# Varying a nanobody against a dienelactone hydrolase domain

The target is a dienelactone hydrolase domain-containing protein from Eumetazoa.

Target sequence: MVGVTGFGMGGALSLAAGALLQDGVDAIAPFYGIPDEKLCNVSTIKCPVQCHFGALDDMVGFSSRKDAEKLEEKLKAGKVDYEMNIYDGAAHAFTNGIGPNYNTDSCHLALERLFTFMNKSLVE

Starting nanobody, numbered sequentially like the target: EVQLVESGGGQVETGGSLRLSCQASGSGFSEYNLAWFRQRPGKEREFVATIYAINYLPTYGSSVKGRFTISRDNAKSTVYLQMNSLKPEDTAVYYCYADSPFFESWGQGTQVTVSS

The predicted pose of the binder on its target:
């Protein structure tokens, strides 16, 4: 079984992998990145998706709160098994420990959720 | 960590063109996902264009589609933004952005000013 996670543009690509390689991906956990509609249709994803976004993310058109809400609407419309986590106080790239937006509490919580999700989705 | 240095900004009249460059230091450029973002006066930073490492597929924000072109030259460790048919609304600081599964990096930005 194969799980895919990624951060920023890696997050966007993790969703694209789920949509384009359906049989090859068994769980997806994108962090603060959403693929362009021309690249793929996220509503076609067949595996579980655990999303992670910062409530203060200001990258409009890519990973802002409004963009995450639009992503959730598409996942809902496709009846995708998804979980949407939006972290109060966290901005874009909140898991990057050397970046200006690192948020220790949100990062630790998100990584705990990621580990639990992947263990459940890839072992069961 | 990779350092990103933008160049090519400046003043241009409406309808004009500029080409932005962003050179990366360090190794592994061919594995980076690359993007341009901009911050217009008084606005949040917004997506302009991206070019993915996996298939080099370019994507664009709706306000620049058809006018801007992103490209990459892995041999020169450089990503470009060709900006044509410039409008006053394109006035912004333009930022180069690179990431991989393990790091994300931003340039310091280059100012583009489009005069009426």
């Amino acid at each position: 079984m194969v799980g895919v996670t990624g951060f920023g543009m890696g997050g966007a690509l993790s969703l694209a992998a789920g949509a384009l390689l359906q049989d090859g991906v068994d769980a997806i956990a994108p962090f603060y990145g959403i693929p362009d509609e021309k690249l793929c249709n996220v509503s076609t994803i067949k595996c579980p998706v655990q999303c992670h976004f910062g409530a203060l993310d200001d990258m409009v058109g890519f990973s802002s709160r409004k963009d995450a809400e639009k992503l959730e609407e598409k996942l809902k419309a496709g009846k995708v098994d998804y979980e949407m986590n939006i972290y109060d106080g966290a901005a874009h790239a909140f898991t990057n420990g050397i970046g200006p937006n690192y948020n220790t509490d949100s990062c630790h919580l998100a990584l705990e959720r990621l580990f639990t999700f992947m263990n459940k989705s890839l072992v069961e | 960590e990779v350092q990103l240095v933008e160049s090519g900004g400046g003043q241009v009249e409406t309808g004009g063109s500029l080409r932005l460059s962003c050179q990366a230091s360090g190794s592994g450029f061919s594995e980076y996902n690359l993007a341009w973002f901009r911050q217009r006066p008084g606005k949040e930073r917004e997506f302009v264009a991206t070019i993915y490492a996996i298939n080099y597929l370019p994507t664009y924000g709706s306000s620049v589609k058809g006018r801007f072109t992103i490209s990459r030259d892995n041999a020169k460790s450089t990503v470009y933004l060709q900006m044509n048919s410039l409008k006053p609304e394109d006035t912004a600081v333009y930022y180069c952005y690179a990431d991989s599964p393990f790091f994300e990096s931003w340039g310091q930005g280059t100012q583009v000013t489009v005069s009426s």

All structures and binding effects here are computer predictions, not measurements.

## Variant 1

The starting nanobody is the first reference. Its CDR2 residue Thr59 rests against target Asp36, while its CDR3 residue Asp99 packs on target Met9 and hydrogen-bonds to that residue's backbone. What do Thr59Glu and Asp99His do together?

The variant is less likely to bind, by the model, and has no reliable pose. Glutamate may be repelled by Asp36, and histidine may lose the hydrogen bond, but the two effects cannot be separated.

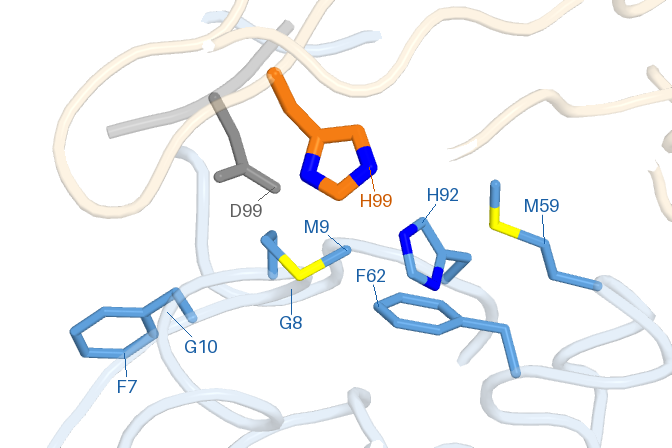
Asp99His near target Gly8, Met9 and Gly10, with the old side chain gray, the new one orange and target residues blue. In every panel, a dashed line is a polar contact in that particular model; the text goes by what most predictions agree on, which may be fewer bonds.

## Variant 2

Binder Asn33 in CDR1 and Tyr97 in CDR3 both lie against target Met9. How does Asn33Trp with Tyr97Arg fare?

It scores below the reference, and the model cannot place it with confidence. Tryptophan adds bulk and arginine adds charge beside a nonpolar side chain; either could disturb the fit.

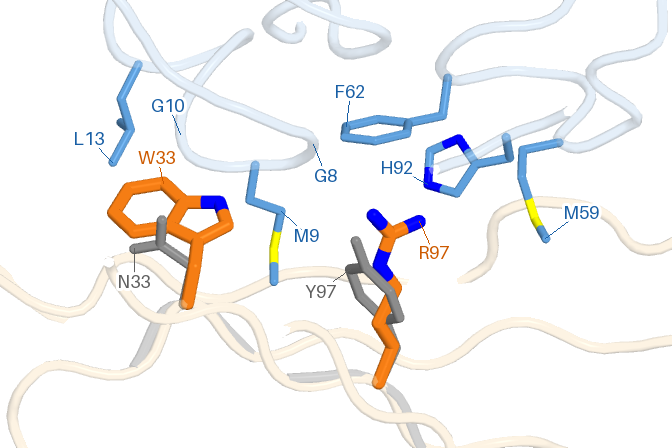
Asn33Trp and Tyr97Arg, overlaid on the reference pose, near target Met9, Leu13 and His92.

## Variant 3

Tyr97Phe keeps the binder ring that touches target Met9 and removes only its hydroxyl. Does that matter?

Binding becomes less likely, by the model, and no dependable pose emerges. Phenylalanine should suit methionine, so the packing contact does not explain this. The hydroxyl probably has a polar role of its own.

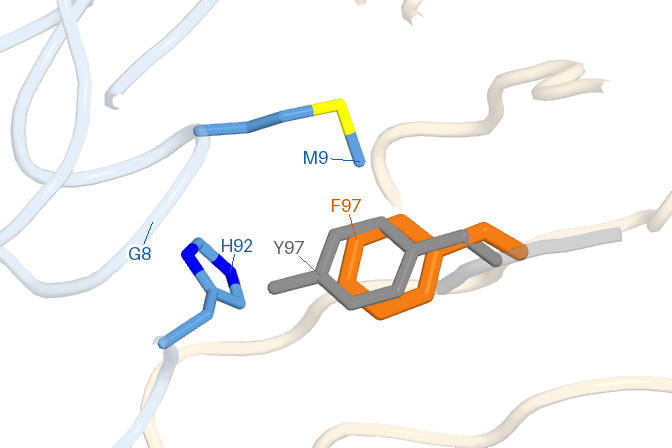
Tyr97Phe with target Gly8, Met9 and His92.

## Variant 4

In CDR2, binder Tyr52 covers target Met9 and Leu13. What follows from Tyr52Glu?

The variant scores about level with the reference and is not kept. The pose shifts, leaving Glu52 near the like charge of target Asp36. In the binder's framework, Phe37 gains target His92, Phe47 forms a backbone hydrogen bond to target Asp58, and Glu46 approaches that same acid. The new contacts may offset the lost ring and the repulsions.

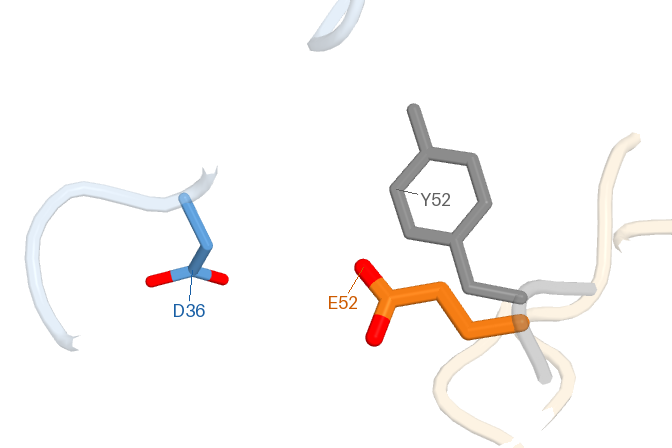
Tyr52Glu and target Asp36, with the old binder overlaid on the new pose.

## Variant 5

Binder Asp99 hydrogen-bonds to the backbone of target Met9, whereas nearby Pro101 has no lasting target contact. What happens with Asp99Phe and Pro101Met?

The pair scores below the reference, with an uncertain pose. Phenylalanine cannot make the side-chain hydrogen bond, a plausible cause, although replacing proline could also loosen CDR3.

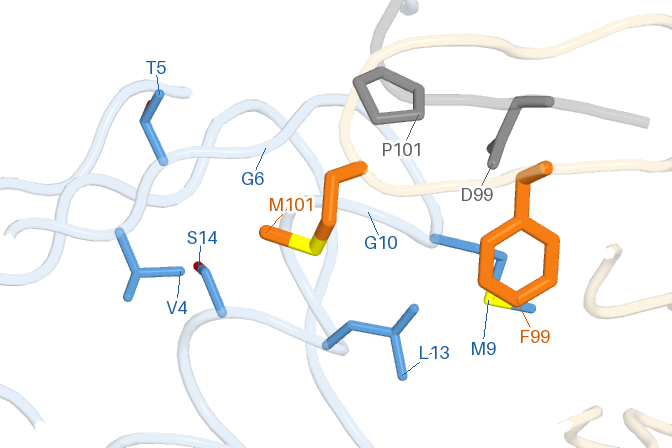
Asp99Phe and Pro101Met near target Met9, Gly10 and Leu13.

## Variant 6

What does Asp99Arg do on its own, at the binder position that both packs and hydrogen-bonds at target Met9?

By the model, this nanobody is less likely to bind, and it finds no convincing placement. A backbone NH needs an acceptor, which aspartate offers and arginine's side chain does not. The single change suggests that a short acceptor matters here.

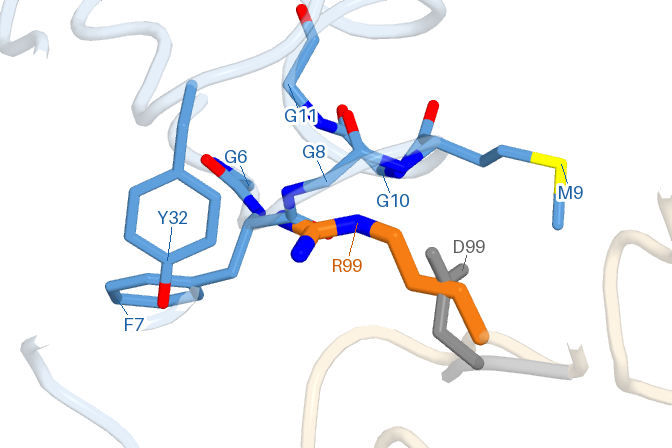
Asp99Arg, overlaid on the reference pose, near target Gly8, Met9 and Gly10.

## Variant 7

Binder Ala35 in CDR1 touches target Met9, and Asn55 in CDR2 makes no consistent contact. How do Ala35Leu and Asn55Leu compare with the reference?

They score below it, and the pose is unresolved. Leucine suits methionine chemically but may not fit where alanine sits. An effect of Asn55Leu on CDR2 remains possible too.

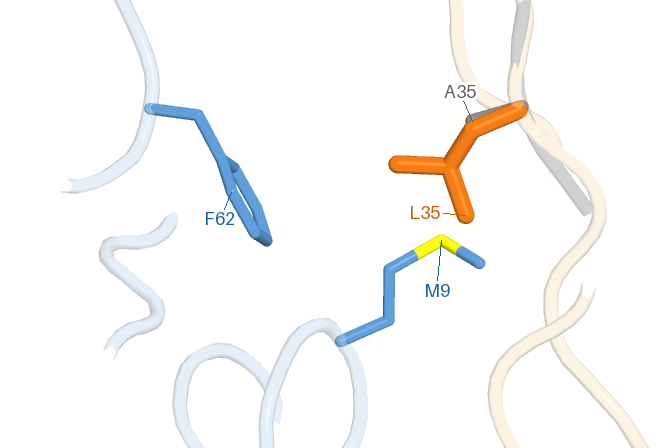
Ala35Leu, overlaid on the reference pose, beside target Met9 and Phe62.

## Variant 8

Binder Thr50 in CDR2 only grazes target Met9. What is the effect of Thr50Asp?

The variant is more likely to bind, by the model, and becomes the reference. Asp50 now packs against Met9. Closer contact may help, though an acid is an unusual partner for methionine and the gain need not come from its charge.

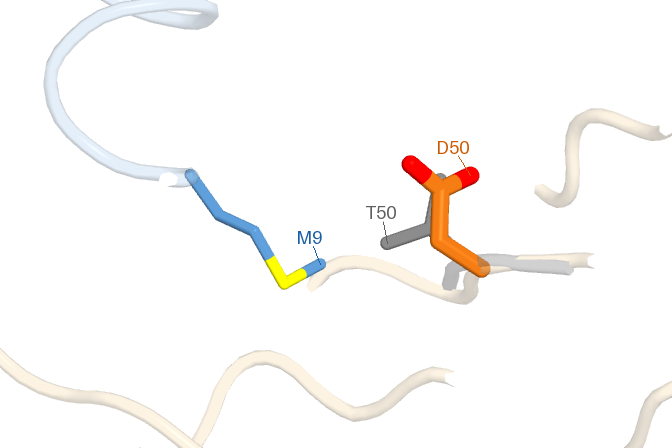
Thr50Asp beside target Met9.

## Variant 9

Binder Phe102 in CDR3 has no regular partner on the target. How does Phe102His score?

It comes out about even with the reference, which stays. His102 also lacks a steady contact, probably why the swap matters little. Elsewhere, binder Tyr56 picks up target Leu13 and Leu39 without a net benefit.

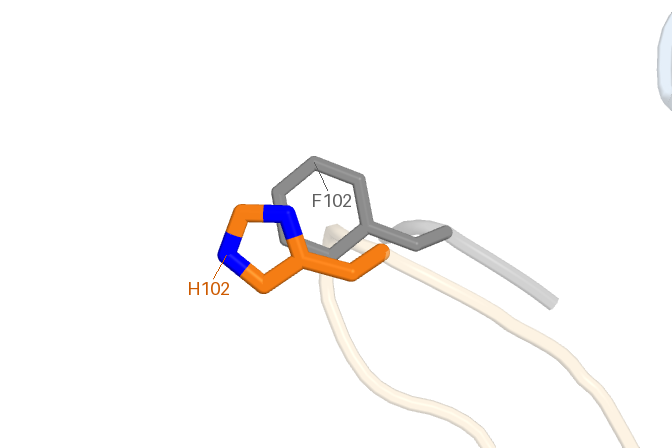
Phe102His, with no target residue near enough to be drawn.

## Variant 10

Binder Asn33 and Asp99 both contact target Met9, the latter also through its backbone. What if Asn33Val and Asp99Leu make both nonpolar?

The result scores far below the reference and lacks a trustworthy pose. Neither new side chain can hydrogen-bond, so the site may need polar partners despite its methionine. Each change's share is unknown.

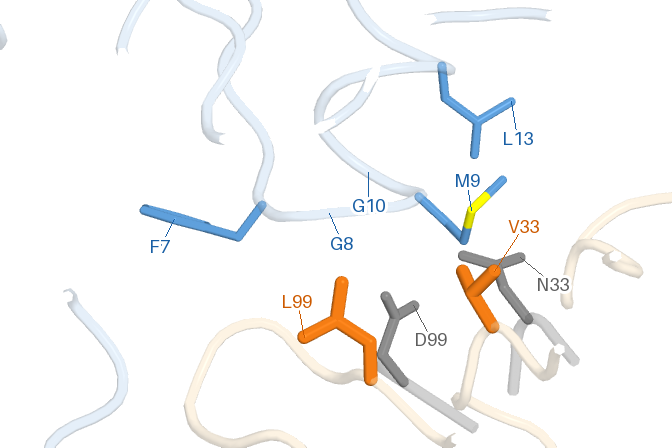
Asn33Val and Asp99Leu near target Met9, Gly10 and Leu13.

## Variant 11

Binder Asn33 meets target Met9, and Ile54 in CDR2 leans on target Leu13. What comes of Asn33Phe with Ile54Val?

The model finds binding less likely and settles on no clear pose. The ring may crowd Met9, or the shorter valine may give up packing on Leu13.

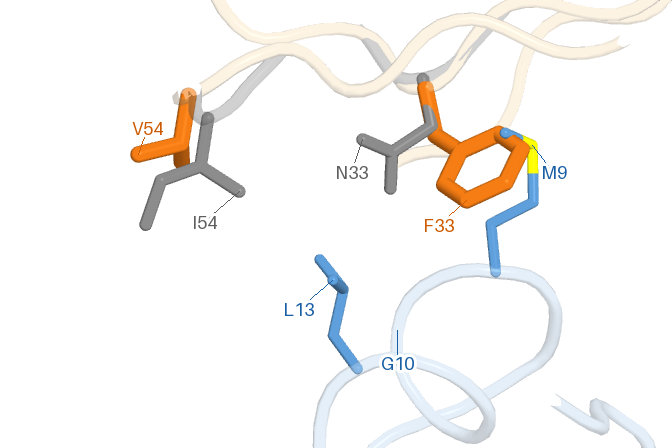
Asn33Phe and Ile54Val, overlaid on the reference pose, near target Met9, Gly10 and Leu13.

## Variant 12

In CDR3, binder Pro101 has no stable contact and Phe103 just brushes target Asn96. How do Pro101Asp and Phe103Leu fare?

This variant scores above the reference and replaces it. Leu103 packs on target Ile98, and Asp101 lightly touches target Phe7. Binder Phe102 also gains Phe7, while Tyr56 reaches target Leu13 and Leu39. CDR3 seems to settle against more nonpolar surface, though neither change can be credited alone.

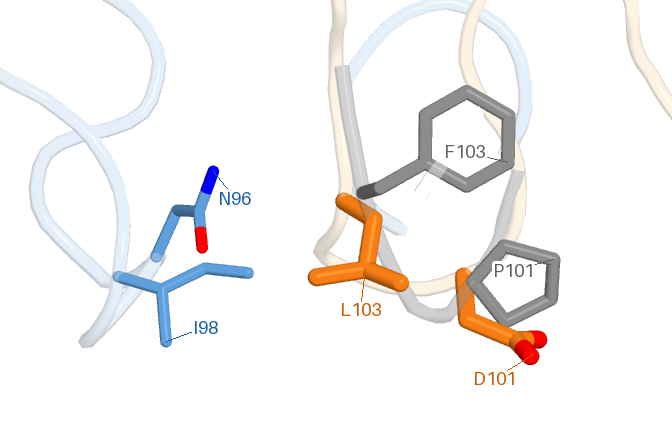
Pro101Asp and Phe103Leu with target Asn96 and Ile98.

## Variant 13

Binder Phe102 now lies against target Phe7 and Asn96, and binder Glu104 against target Ala93. What do Phe102Ile and Glu104Asp bring?

Together they make binding more likely, by the model, and both are carried forward. Ile102 keeps the Phe7 contact, while Asp104 hydrogen-bonds to Asn96. The shorter acid may be better placed to meet that amide, but its contribution is not isolated.

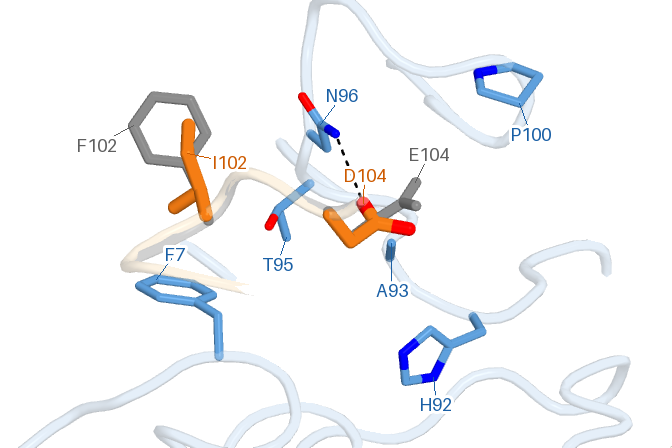
Phe102Ile and Glu104Asp near target Phe7, Ala93 and Asn96.

## Variant 14

Binder Ile54 packs against target Leu13, and Asp99 still holds the backbone of target Met9. Where do Ile54Arg and Asp99Ser leave the design?

It scores far below the reference, with no credible pose. Serine may be too short and weak an acceptor to replace aspartate, and arginine brings charge to a nonpolar contact. Either or both could be responsible.

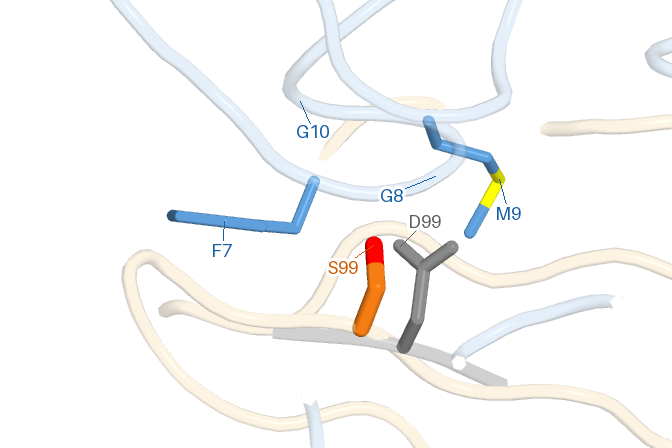
Asp99Ser near target Phe7, Gly8, Met9 and Gly10.

## Variant 15

Asn33His, made alone, puts a polar ring where the binder's amide meets target Met9. What does the model predict?

The variant is far less likely to bind, and its placement is uncertain. Polarity alone is evidently insufficient; asparagine's size and shape probably matter as well.

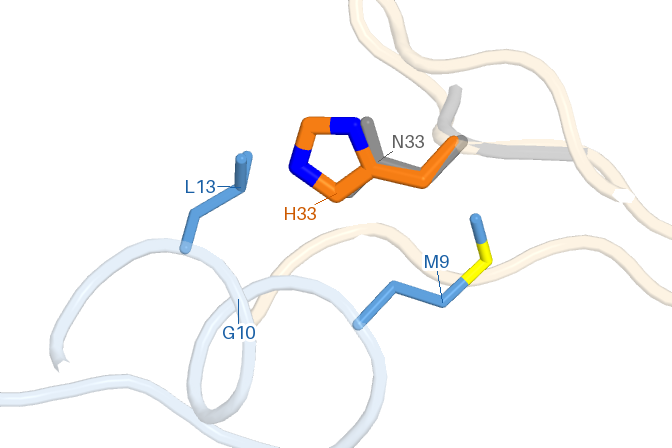
Asn33His with target Met9, Gly10 and Leu13.

## Variant 16

Binder Asn33 touches target Met9, while Tyr56 in CDR2 spans target Leu13 and Leu39. What is the outcome of Asn33Ser and Tyr56Leu?

The pair scores far below the reference. Ser33 still touches Met9, but Leu56 retains only Leu39, and binder Tyr97 loses its Met9 contact. The smaller side chains may leave the site loosely packed, although which matters more is unclear.

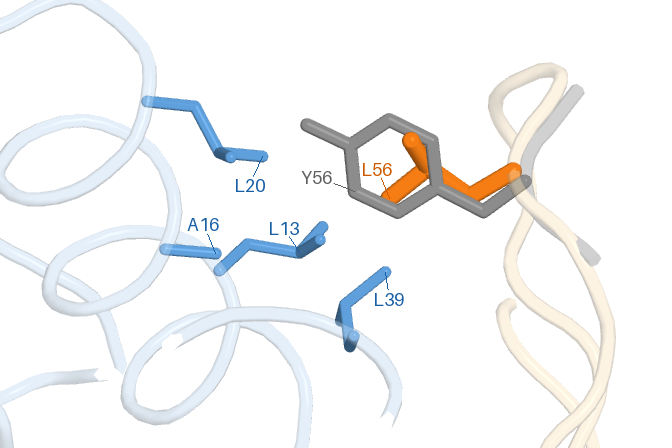
Tyr56Leu near target Leu13, Ala16, Leu20 and Leu39.

## Variant 17

What happens when Tyr52Arg replaces the binder ring lying across target Met9 and Leu13?

Binding is far less likely, by the model, and no pose is well supported. A long, positive side chain probably suits this nonpolar patch poorly. Charge as such is not the whole explanation, since glutamate was tolerated in an earlier reference through a shifted pose.

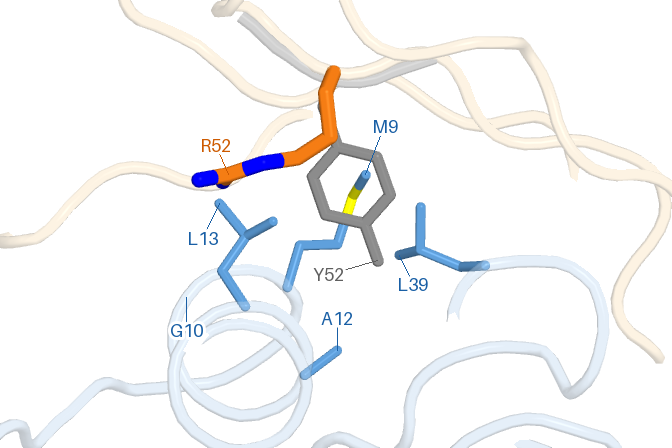
Tyr52Arg, overlaid on the reference pose, near target Met9, Leu13 and Leu39.

## Variant 18

Binder Leu34 in CDR1 makes only glancing contact with target Met9. How does Leu34Trp compare?

It scores below the reference. Trp34 hardly touches Met9 either, so the contacts offer no explanation. This position usually faces a nanobody's core, where tryptophan may be too large.

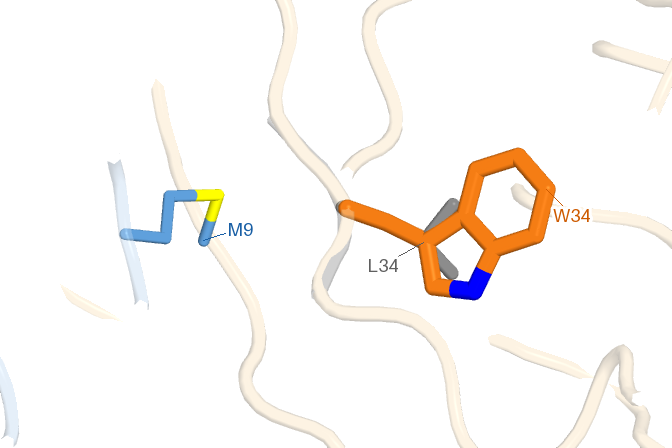
Leu34Trp and target Met9.

## Variant 19

Binder Leu34 skims target Met9, and Asp50 packs against it. What results from Leu34Phe with Asp50Thr, which restores the original threonine?

The variant scores above the reference and takes its place. Phe34 still only skims Met9, while Thr50 packs on it. Binder Ala35 regains Met9 and Ile102 gains target Asn96, but Tyr56 loses target Leu13 and Leu39. Phenylalanine may adjust the core without tryptophan's bulk, though the changes are not separated. Aspartate's earlier advantage at position 50 may depend on its surroundings.

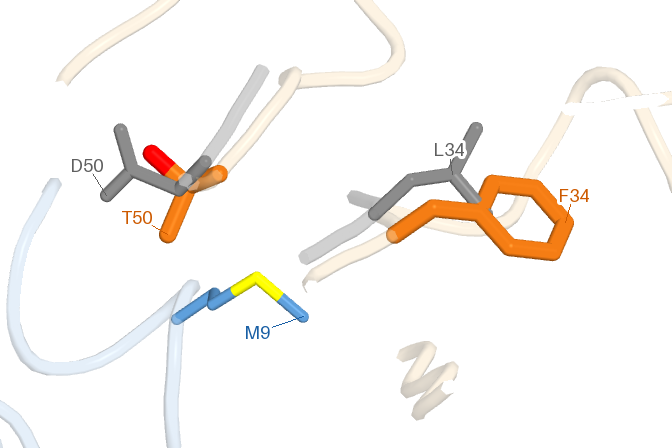
Leu34Phe and Asp50Thr with target Met9.

## What the predictions favor

Variant 19 is the best design overall. It scores far above the start, with a moderately confident predicted interface, and carries Leu34Phe, Pro101Asp, Phe102Ile, Phe103Leu and Glu104Asp.

Final sequence: EVQLVESGGGQVETGGSLRLSCQASGSGFSEYNFAWFRQRPGKEREFVATIYAINYLPTYGSSVKGRFTISRDNAKSTVYLQMNSLKPEDTAVYYCYADSDILDSWGQGTQVTVSS

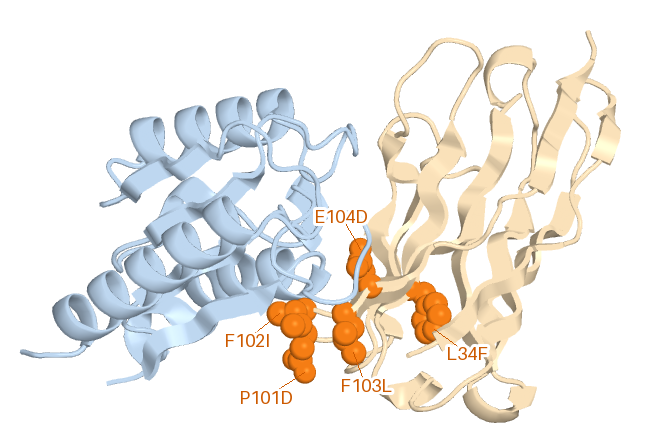
The final complex, with the target pale blue, the binder pale orange and side chains differing from the start as orange spheres.

The predictions favor a close fit around target Met9, made by binder Asn33, Ala35, Thr50, Tyr52, Tyr97 and Asp99. Position 33 appears to need a compact amide, and position 99 a short acid for the backbone hydrogen bond. Tyr97 hydrogen-bonds to target His92 in the final model, which may explain the value of its hydroxyl. Tyr52 supplies a ring that also covers target Leu13.

Further along CDR3, the model favors aliphatic Ile102 and Leu103 against target Phe7 and Ile98, with Asp104 bonding to target Asn96, although these changes arrived in pairs.

The unvaried framework supplies another contact patch. Binder Phe37 and Trp106 pack on target Met59, Arg45 and Phe47 make backbone hydrogen bonds to target Val60, and Arg45 forms a salt bridge with target Asp58.

The predictions argue against replacing binder Asn33, Tyr97 or Asp99, and against arginine at 52 or tryptophan at 34. Extra bulk at 35 is also suspect, on weaker evidence.